Client: The target is a putative restriction endonuclease domain-containing protein from Cyanobacteriota: MGNTYTTGFPQHINMSFFLRLPWPEGEPHAYCSHESAEYLADLLGKRAAIRQAKPITLPNDSEPEPDIAIVQRLGREYREHHPYPENIFWLIEYANSSLEKDLERKSKIYAEAGILEYWVVNLKKLHLVVFREILDGEYATKLTLTAGTIQPLAFPDISIAVEQIINS

The starting antibody Fv, numbered sequentially along each chain, is: VH: EVKLEESGGGLVQPGGSMKLSCVASGFTSGEYEVNWVRQSPEKGLEWVAEIYKLGDSSVTYYAESVKGRFTISSDKSKRSVYLQMNNLRAEDTGIYFCSLDIGEYSYWGQGTLVTVSS VL: QAVVTQESALTTSPGETVTLTCRSSTGAVTTSNDANWVQEKPDHLFTGLIGGTDERNPGVPARFSGSLIGDKAALTITGAQTDDEAIYFCALWFSSVWVFGGGTKLTVL

What is the site like?

Consultant: It centres on a charged helical stretch of the target: acidic Glu100, Asp102 and Glu104, basic Lys101, Arg105 and Lys106, and then hydrophobic Ile109. Target loops add Ser62, Leu99 and Lys124. All structures and outcomes here are computed rather than measured, and could be mistaken.

Client: Each round is compared with the best design so far, the parent sequence. Do heavy glycine 103 to valine and light proline 58 to threonine improve binding?

Consultant: No, predicted binding declines sharply. Heavy Gly103 grazes target Ser97, Leu99 and Asp102, while light Pro58 has no lasting contact. The variant cannot be placed reliably. Valine may crowd a spot that suits glycine, but either substitution could be responsible.

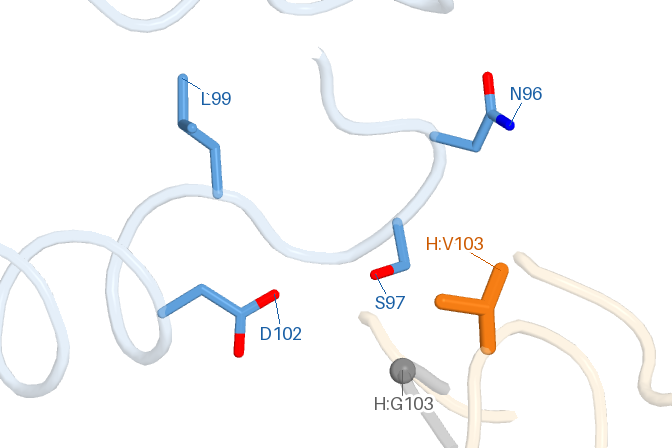
Heavy glycine 103 to valine, old residue gray and new orange, with target Asn96, Ser97, Leu99 and Asp102 in blue. Each close-up shows one of several predicted models, with close polar atoms joined by dashes; the text goes by what most predictions agree on, which may be fewer bonds.

Client: How do heavy tyrosine 105 to lysine and heavy tyrosine 107 to aspartate affect the bound state?

Consultant: It is predicted to be greatly destabilised. Neither tyrosine consistently touches the target, and no dependable pose emerges, so contacts offer no explanation. The rings may support the antibody's own structure.

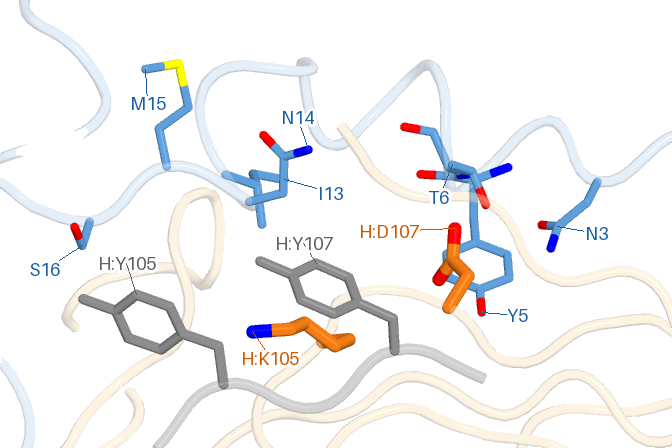
Heavy tyrosine 105 to lysine and tyrosine 107 to aspartate, overlaid on the parent pose, with target Ile13 through Ser16.

Client: Evaluate heavy glycine 103 to threonine with light serine 32 to threonine: better, worse or equivalent?

Consultant: A worse binder, by prediction. In the parent sequence, light Ser32 hydrogen-bonds to target Glu100. Threonine keeps the hydroxyl, but added bulk at either position may disturb the fit. The new contacts are uncertain.

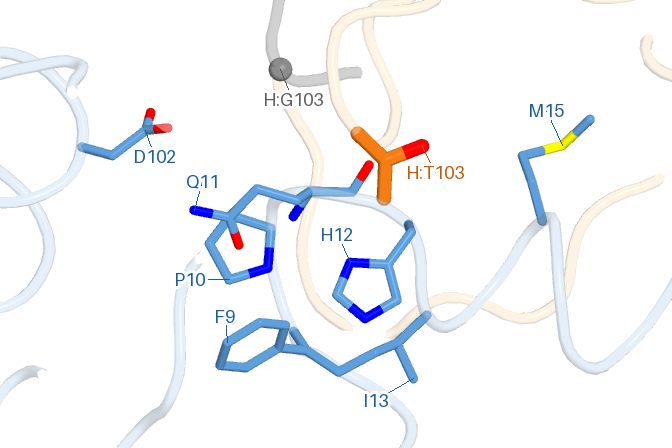
Heavy glycine 103 to threonine, with target Phe9 through Ile13, Met15 and Asp102.

Client: Does binding improve with heavy tyrosine 105 to histidine and light glutamate 55 to tryptophan?

Consultant: No, computed binding falls steeply. Light Glu55 forms a salt bridge with target Lys124, which tryptophan cannot replace. That may contribute, but the variant's placement is unresolved, and losing heavy Tyr105 could matter indirectly.

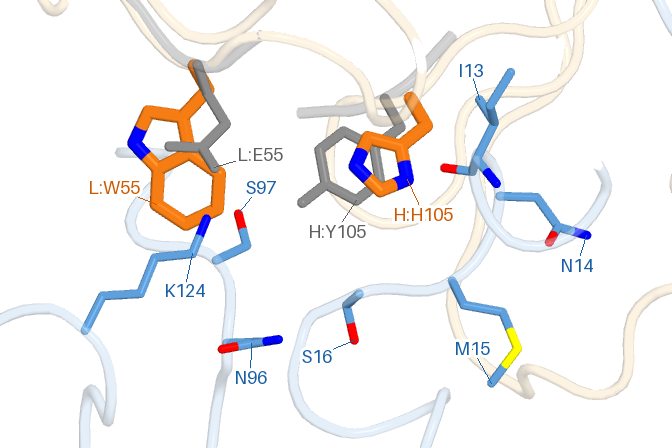
Light glutamate 55 to tryptophan and heavy tyrosine 105 to histidine, overlaid on the parent pose, with target Asn96, Ser97 and Lys124.

Client: What do heavy glycine 30 to asparagine and heavy glutamate 50 to glycine do to the bound state?

Consultant: The modelled complex is stabilised, and both substitutions enter the parent sequence. Heavy Asn30 brushes target Glu65, where glycine had no regular partner, while heavy Gly50 gives up a salt bridge to target Arg105. The pose shifts, and light Thr31 gains a hydrogen bond to target Glu100. The new seating may outweigh the lost bridge, though neither substitution can be credited alone.

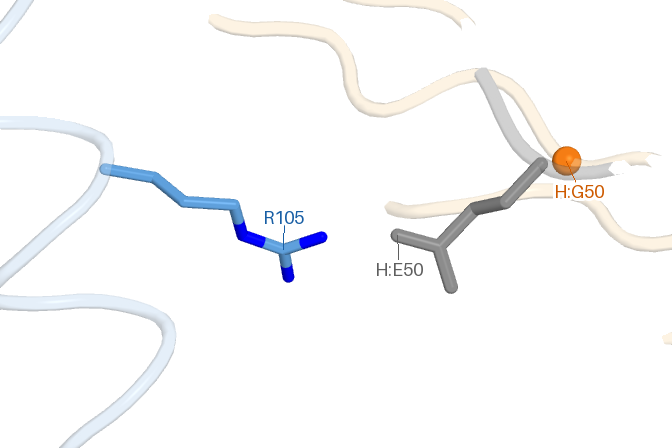
Heavy glutamate 50 to glycine, with target Arg105.

Client: Is heavy glutamate 33 to serine better, worse or equivalent?

Consultant: A worse binder is predicted. Heavy Glu33 bridges to target Lys101 and Arg105, whereas serine only hydrogen-bonds to that arginine. The antibody moves, losing the light Thr31 hydrogen bond. The acid seems worth keeping despite the like charge of nearby target Asp102.

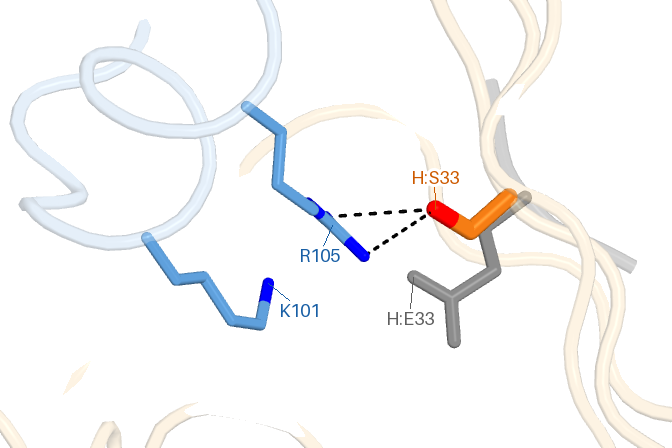
Heavy glutamate 33 to serine, with target Lys101 and Arg105.

Client: Do heavy tyrosine 52 to asparagine and heavy valine 59 to tryptophan improve binding?

Consultant: No, expected binding is far weaker. Heavy Tyr52 rests against target Arg105, while heavy Val59 has no persistent contact in this parent sequence. Without a trustworthy pose, both the lost ring and the added bulk remain suspects.

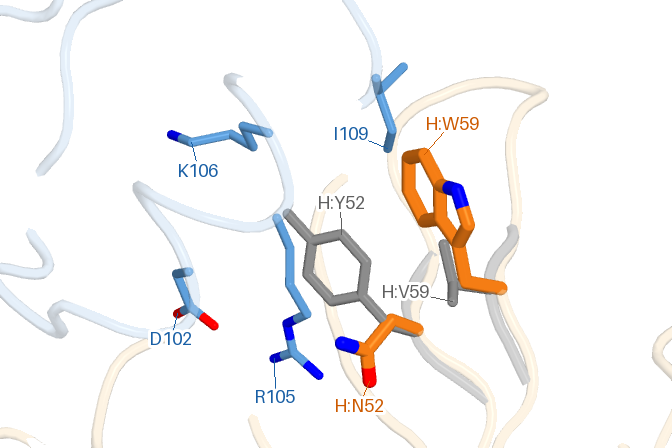
Heavy tyrosine 52 to asparagine and valine 59 to tryptophan, overlaid on the parent pose, with target Arg105, Lys106 and Ile109.

Client: How does the bound state respond to heavy glutamate 31 to arginine with heavy aspartate 56 to leucine?

Consultant: It is strongly destabilised in the prediction. Heavy Glu31 pairs with target Lys106, though close to target Asp102, and heavy Asp56 lies against target Ser62. Arginine might repel that lysine, but the new arrangement is unclear and leucine may also contribute.

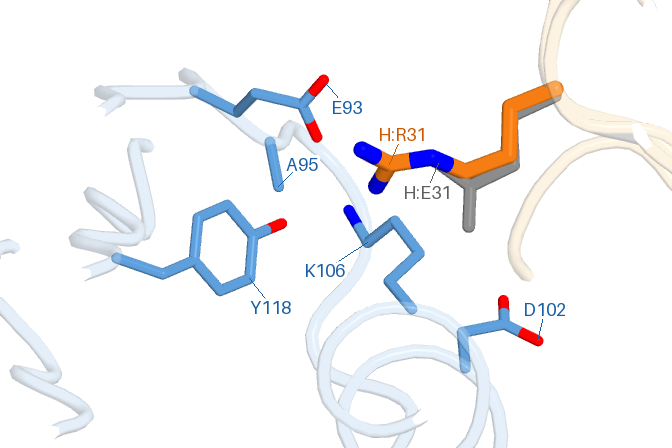
Heavy glutamate 31 to arginine, overlaid on the parent pose, with target Asp102 and Lys106.

Client: Evaluate heavy tyrosine 52 to aspartate alone.

Consultant: A far worse binder, as computed. The ring against target Arg105 is gone, and no convincing pose remains. Although aspartate could pair with arginine, this position appears to need a broad aromatic surface, which asparagine also lacks.

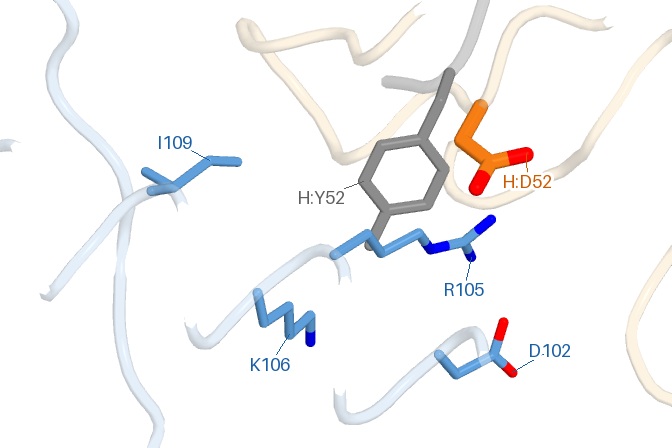
Heavy tyrosine 52 to aspartate, with target Asp102, Arg105, Lys106 and Ile109.

Client: Is binding improved by heavy glycine 103 to lysine with light aspartate 34 to glycine?

Consultant: No, predicted binding drops greatly. Light Asp34 contacts target Leu99 and forms a salt bridge with target Lys101; glycine removes that side chain, and the variant has no settled placement. Lysine, like valine and threonine, may crowd heavy position 103, though each comes with a second substitution.

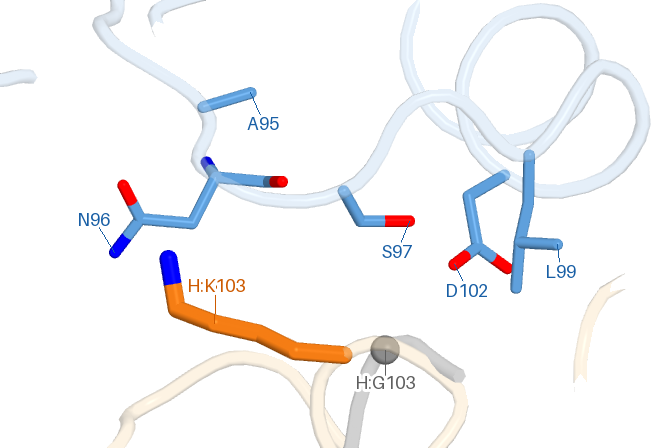
Heavy glycine 103 to lysine, overlaid on the parent pose, with target Ser97, Leu99 and Asp102.

Client: How would you characterise the impact of light threonine 31 to aspartate and light tryptophan 98 to aspartate?

Consultant: The computed bound state is stabilised, and both are carried forward. Light Asp98 forms a salt bridge with target Lys101, which tryptophan only leaned against. Light position 31 trades its hydrogen bond to target Glu100 for a glancing contact with target Lys125.

As the pose shifts, heavy Tyr52 reaches target Lys106, heavy Val59 meets target Lys108 and Ile109, and heavy Glu31 escapes target Asp102. Salt bridges from heavy Glu33 to target Lys101 and heavy Glu104 to target Lys124 are lost. The gain may reflect this whole rearrangement.

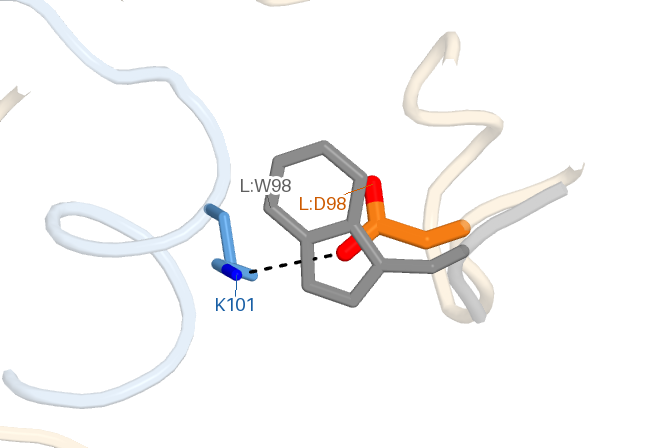
Light tryptophan 98 to aspartate, with the earlier binder overlaid on the new pose beside target Lys101.

Client: Light serine 96 to lysine: better, worse or equivalent?

Consultant: About equivalent in predicted binding, so serine stays. A faint contact with target Glu104 gives way to a salt bridge with target Glu138. The cost of desolvating and ordering lysine may cancel the attraction.

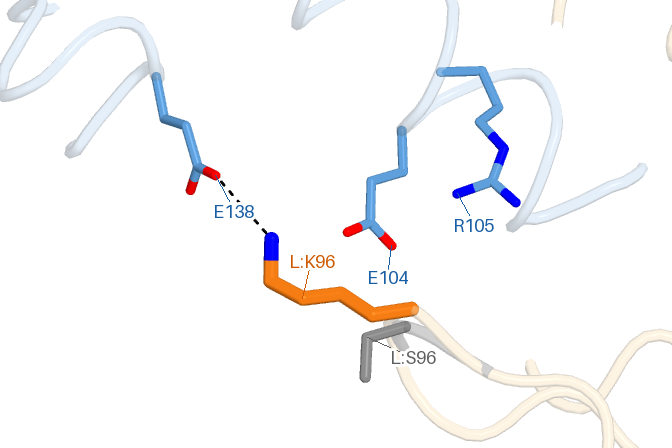
Light serine 96 to lysine, with target Glu104, Arg105 and Glu138.

Client: Does light tryptophan 93 to tyrosine improve binding?

Consultant: Yes, modelled binding improves, and tyrosine joins the parent sequence. Both rings lie against target Glu100 and Lys101, but tyrosine exchanges contact with target Arg105 for packing and a hydrogen bond with target Glu104. Heavy Glu33 now touches target Lys101, light Ser32 meets target Glu100, and light Ser96 gains a backbone hydrogen bond with target Arg105. The smaller ring may let its neighbours settle closer.

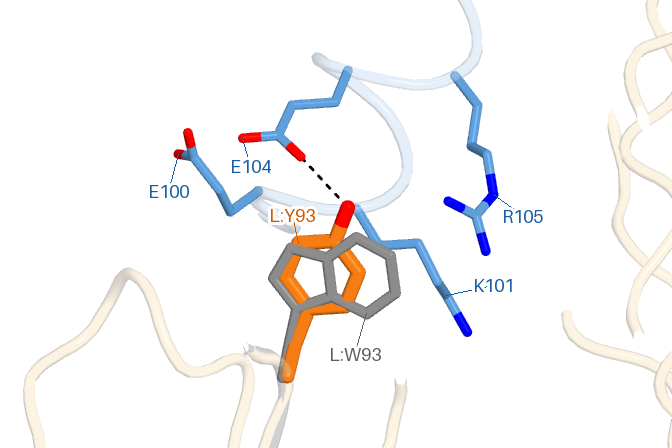
Light tryptophan 93 to tyrosine, with target Glu100, Lys101, Glu104 and Arg105.

Client: How do light tyrosine 93 to tryptophan and light phenylalanine 94 to leucine affect the bound state?

Consultant: It is predicted to be destabilised. Light position 94 makes no sustained contact either way. Tryptophan here keeps tyrosine's contacts, including the hydrogen bond to target Glu104, so that bond alone is unlikely to explain tyrosine's advantage. Light Ser96 also bonds to that glutamate, but the previous round's neighbouring gains vanish, again suggesting that the surrounding fit matters. Leucine may contribute indirectly.

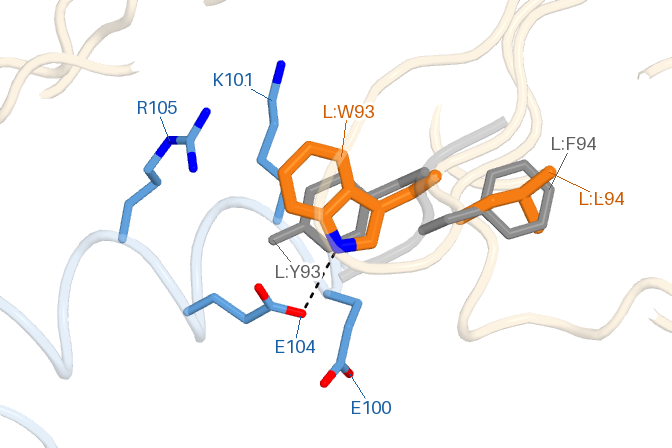
Light tyrosine 93 to tryptophan and phenylalanine 94 to leucine, with target Glu100, Lys101, Glu104 and Arg105.

Client: Evaluate light glycine 52 to phenylalanine with light serine 95 to arginine.

Consultant: A much worse binder is expected. Both original residues only skim the target. Light Phe52 spreads over target Ser97 through Leu99, Lys124 and Lys125, while light Arg95 bridges to target Glu104 and Glu138. However, heavy Glu104 loses its hold on target Leu99 and the Ser98 backbone, bonding to target Ser97 instead, and light Ser32 leaves target Glu100. The added contacts may displace more useful ones.

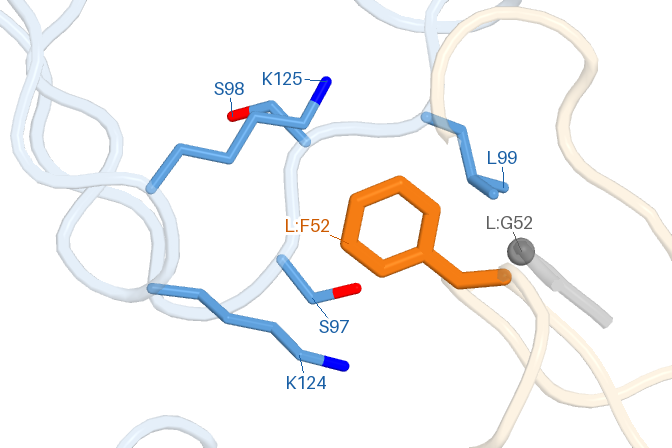
Light glycine 52 to phenylalanine, with target Ser97, Ser98, Leu99, Lys124 and Lys125.

Client: Which design is best overall?

Consultant: The one carrying heavy Asn30 and Gly50 with light Asp31, Tyr93 and Asp98, predicted to bind far better than the start, with a confidently modelled interface: VH: EVKLEESGGGLVQPGGSMKLSCVASGFTSNEYEVNWVRQSPEKGLEWVAGIYKLGDSSVTYYAESVKGRFTISSDKSKRSVYLQMNNLRAEDTGIYFCSLDIGEYSYWGQGTLVTVSS VL: QAVVTQESALTTSPGETVTLTCRSSTGAVTDSNDANWVQEKPDHLFTGLIGGTDERNPGVPARFSGSLIGDKAALTITGAQTDDEAIYFCALYFSSVDVFGGGTKLTVL

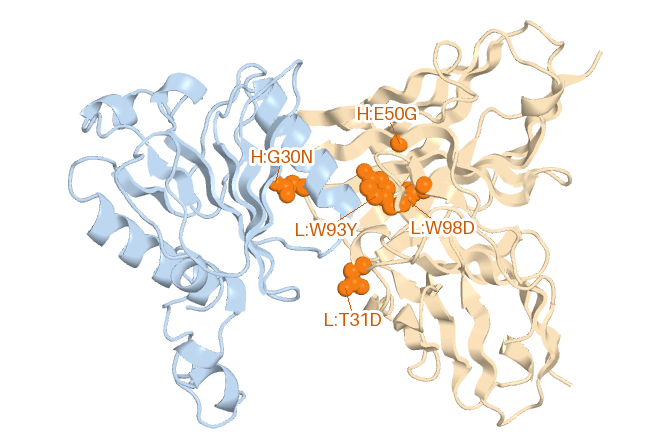
The whole final complex, target pale blue and binder pale orange, with side chains that differ from the start as orange spheres.

Client: What does this target want from a binder?

Consultant: The predictions favour acids facing its basic residues: heavy Glu31 at target Lys106, heavy Glu33 at target Arg105, heavy Asp101 and light Asp98 at target Lys101, and light Asp54 and Glu55 at target Lys124. They also favour an aromatic ring at heavy 52, with hydrophobic heavy Leu54 and Val59 around target Ile109, and tyrosine over tryptophan at light 93. Heavy Glu104 and light Asp34 supply hydrogen bonds to the target backbone.

They disfavour serine at heavy 33 and small polar residues at heavy 52. Less certainly, because the substitutions are paired, they disfavour enlarging heavy Gly103 or light Gly52 and replacing heavy Tyr105. An extra salt bridge does not guarantee better predicted binding, so judge it by what happens to the surrounding contacts.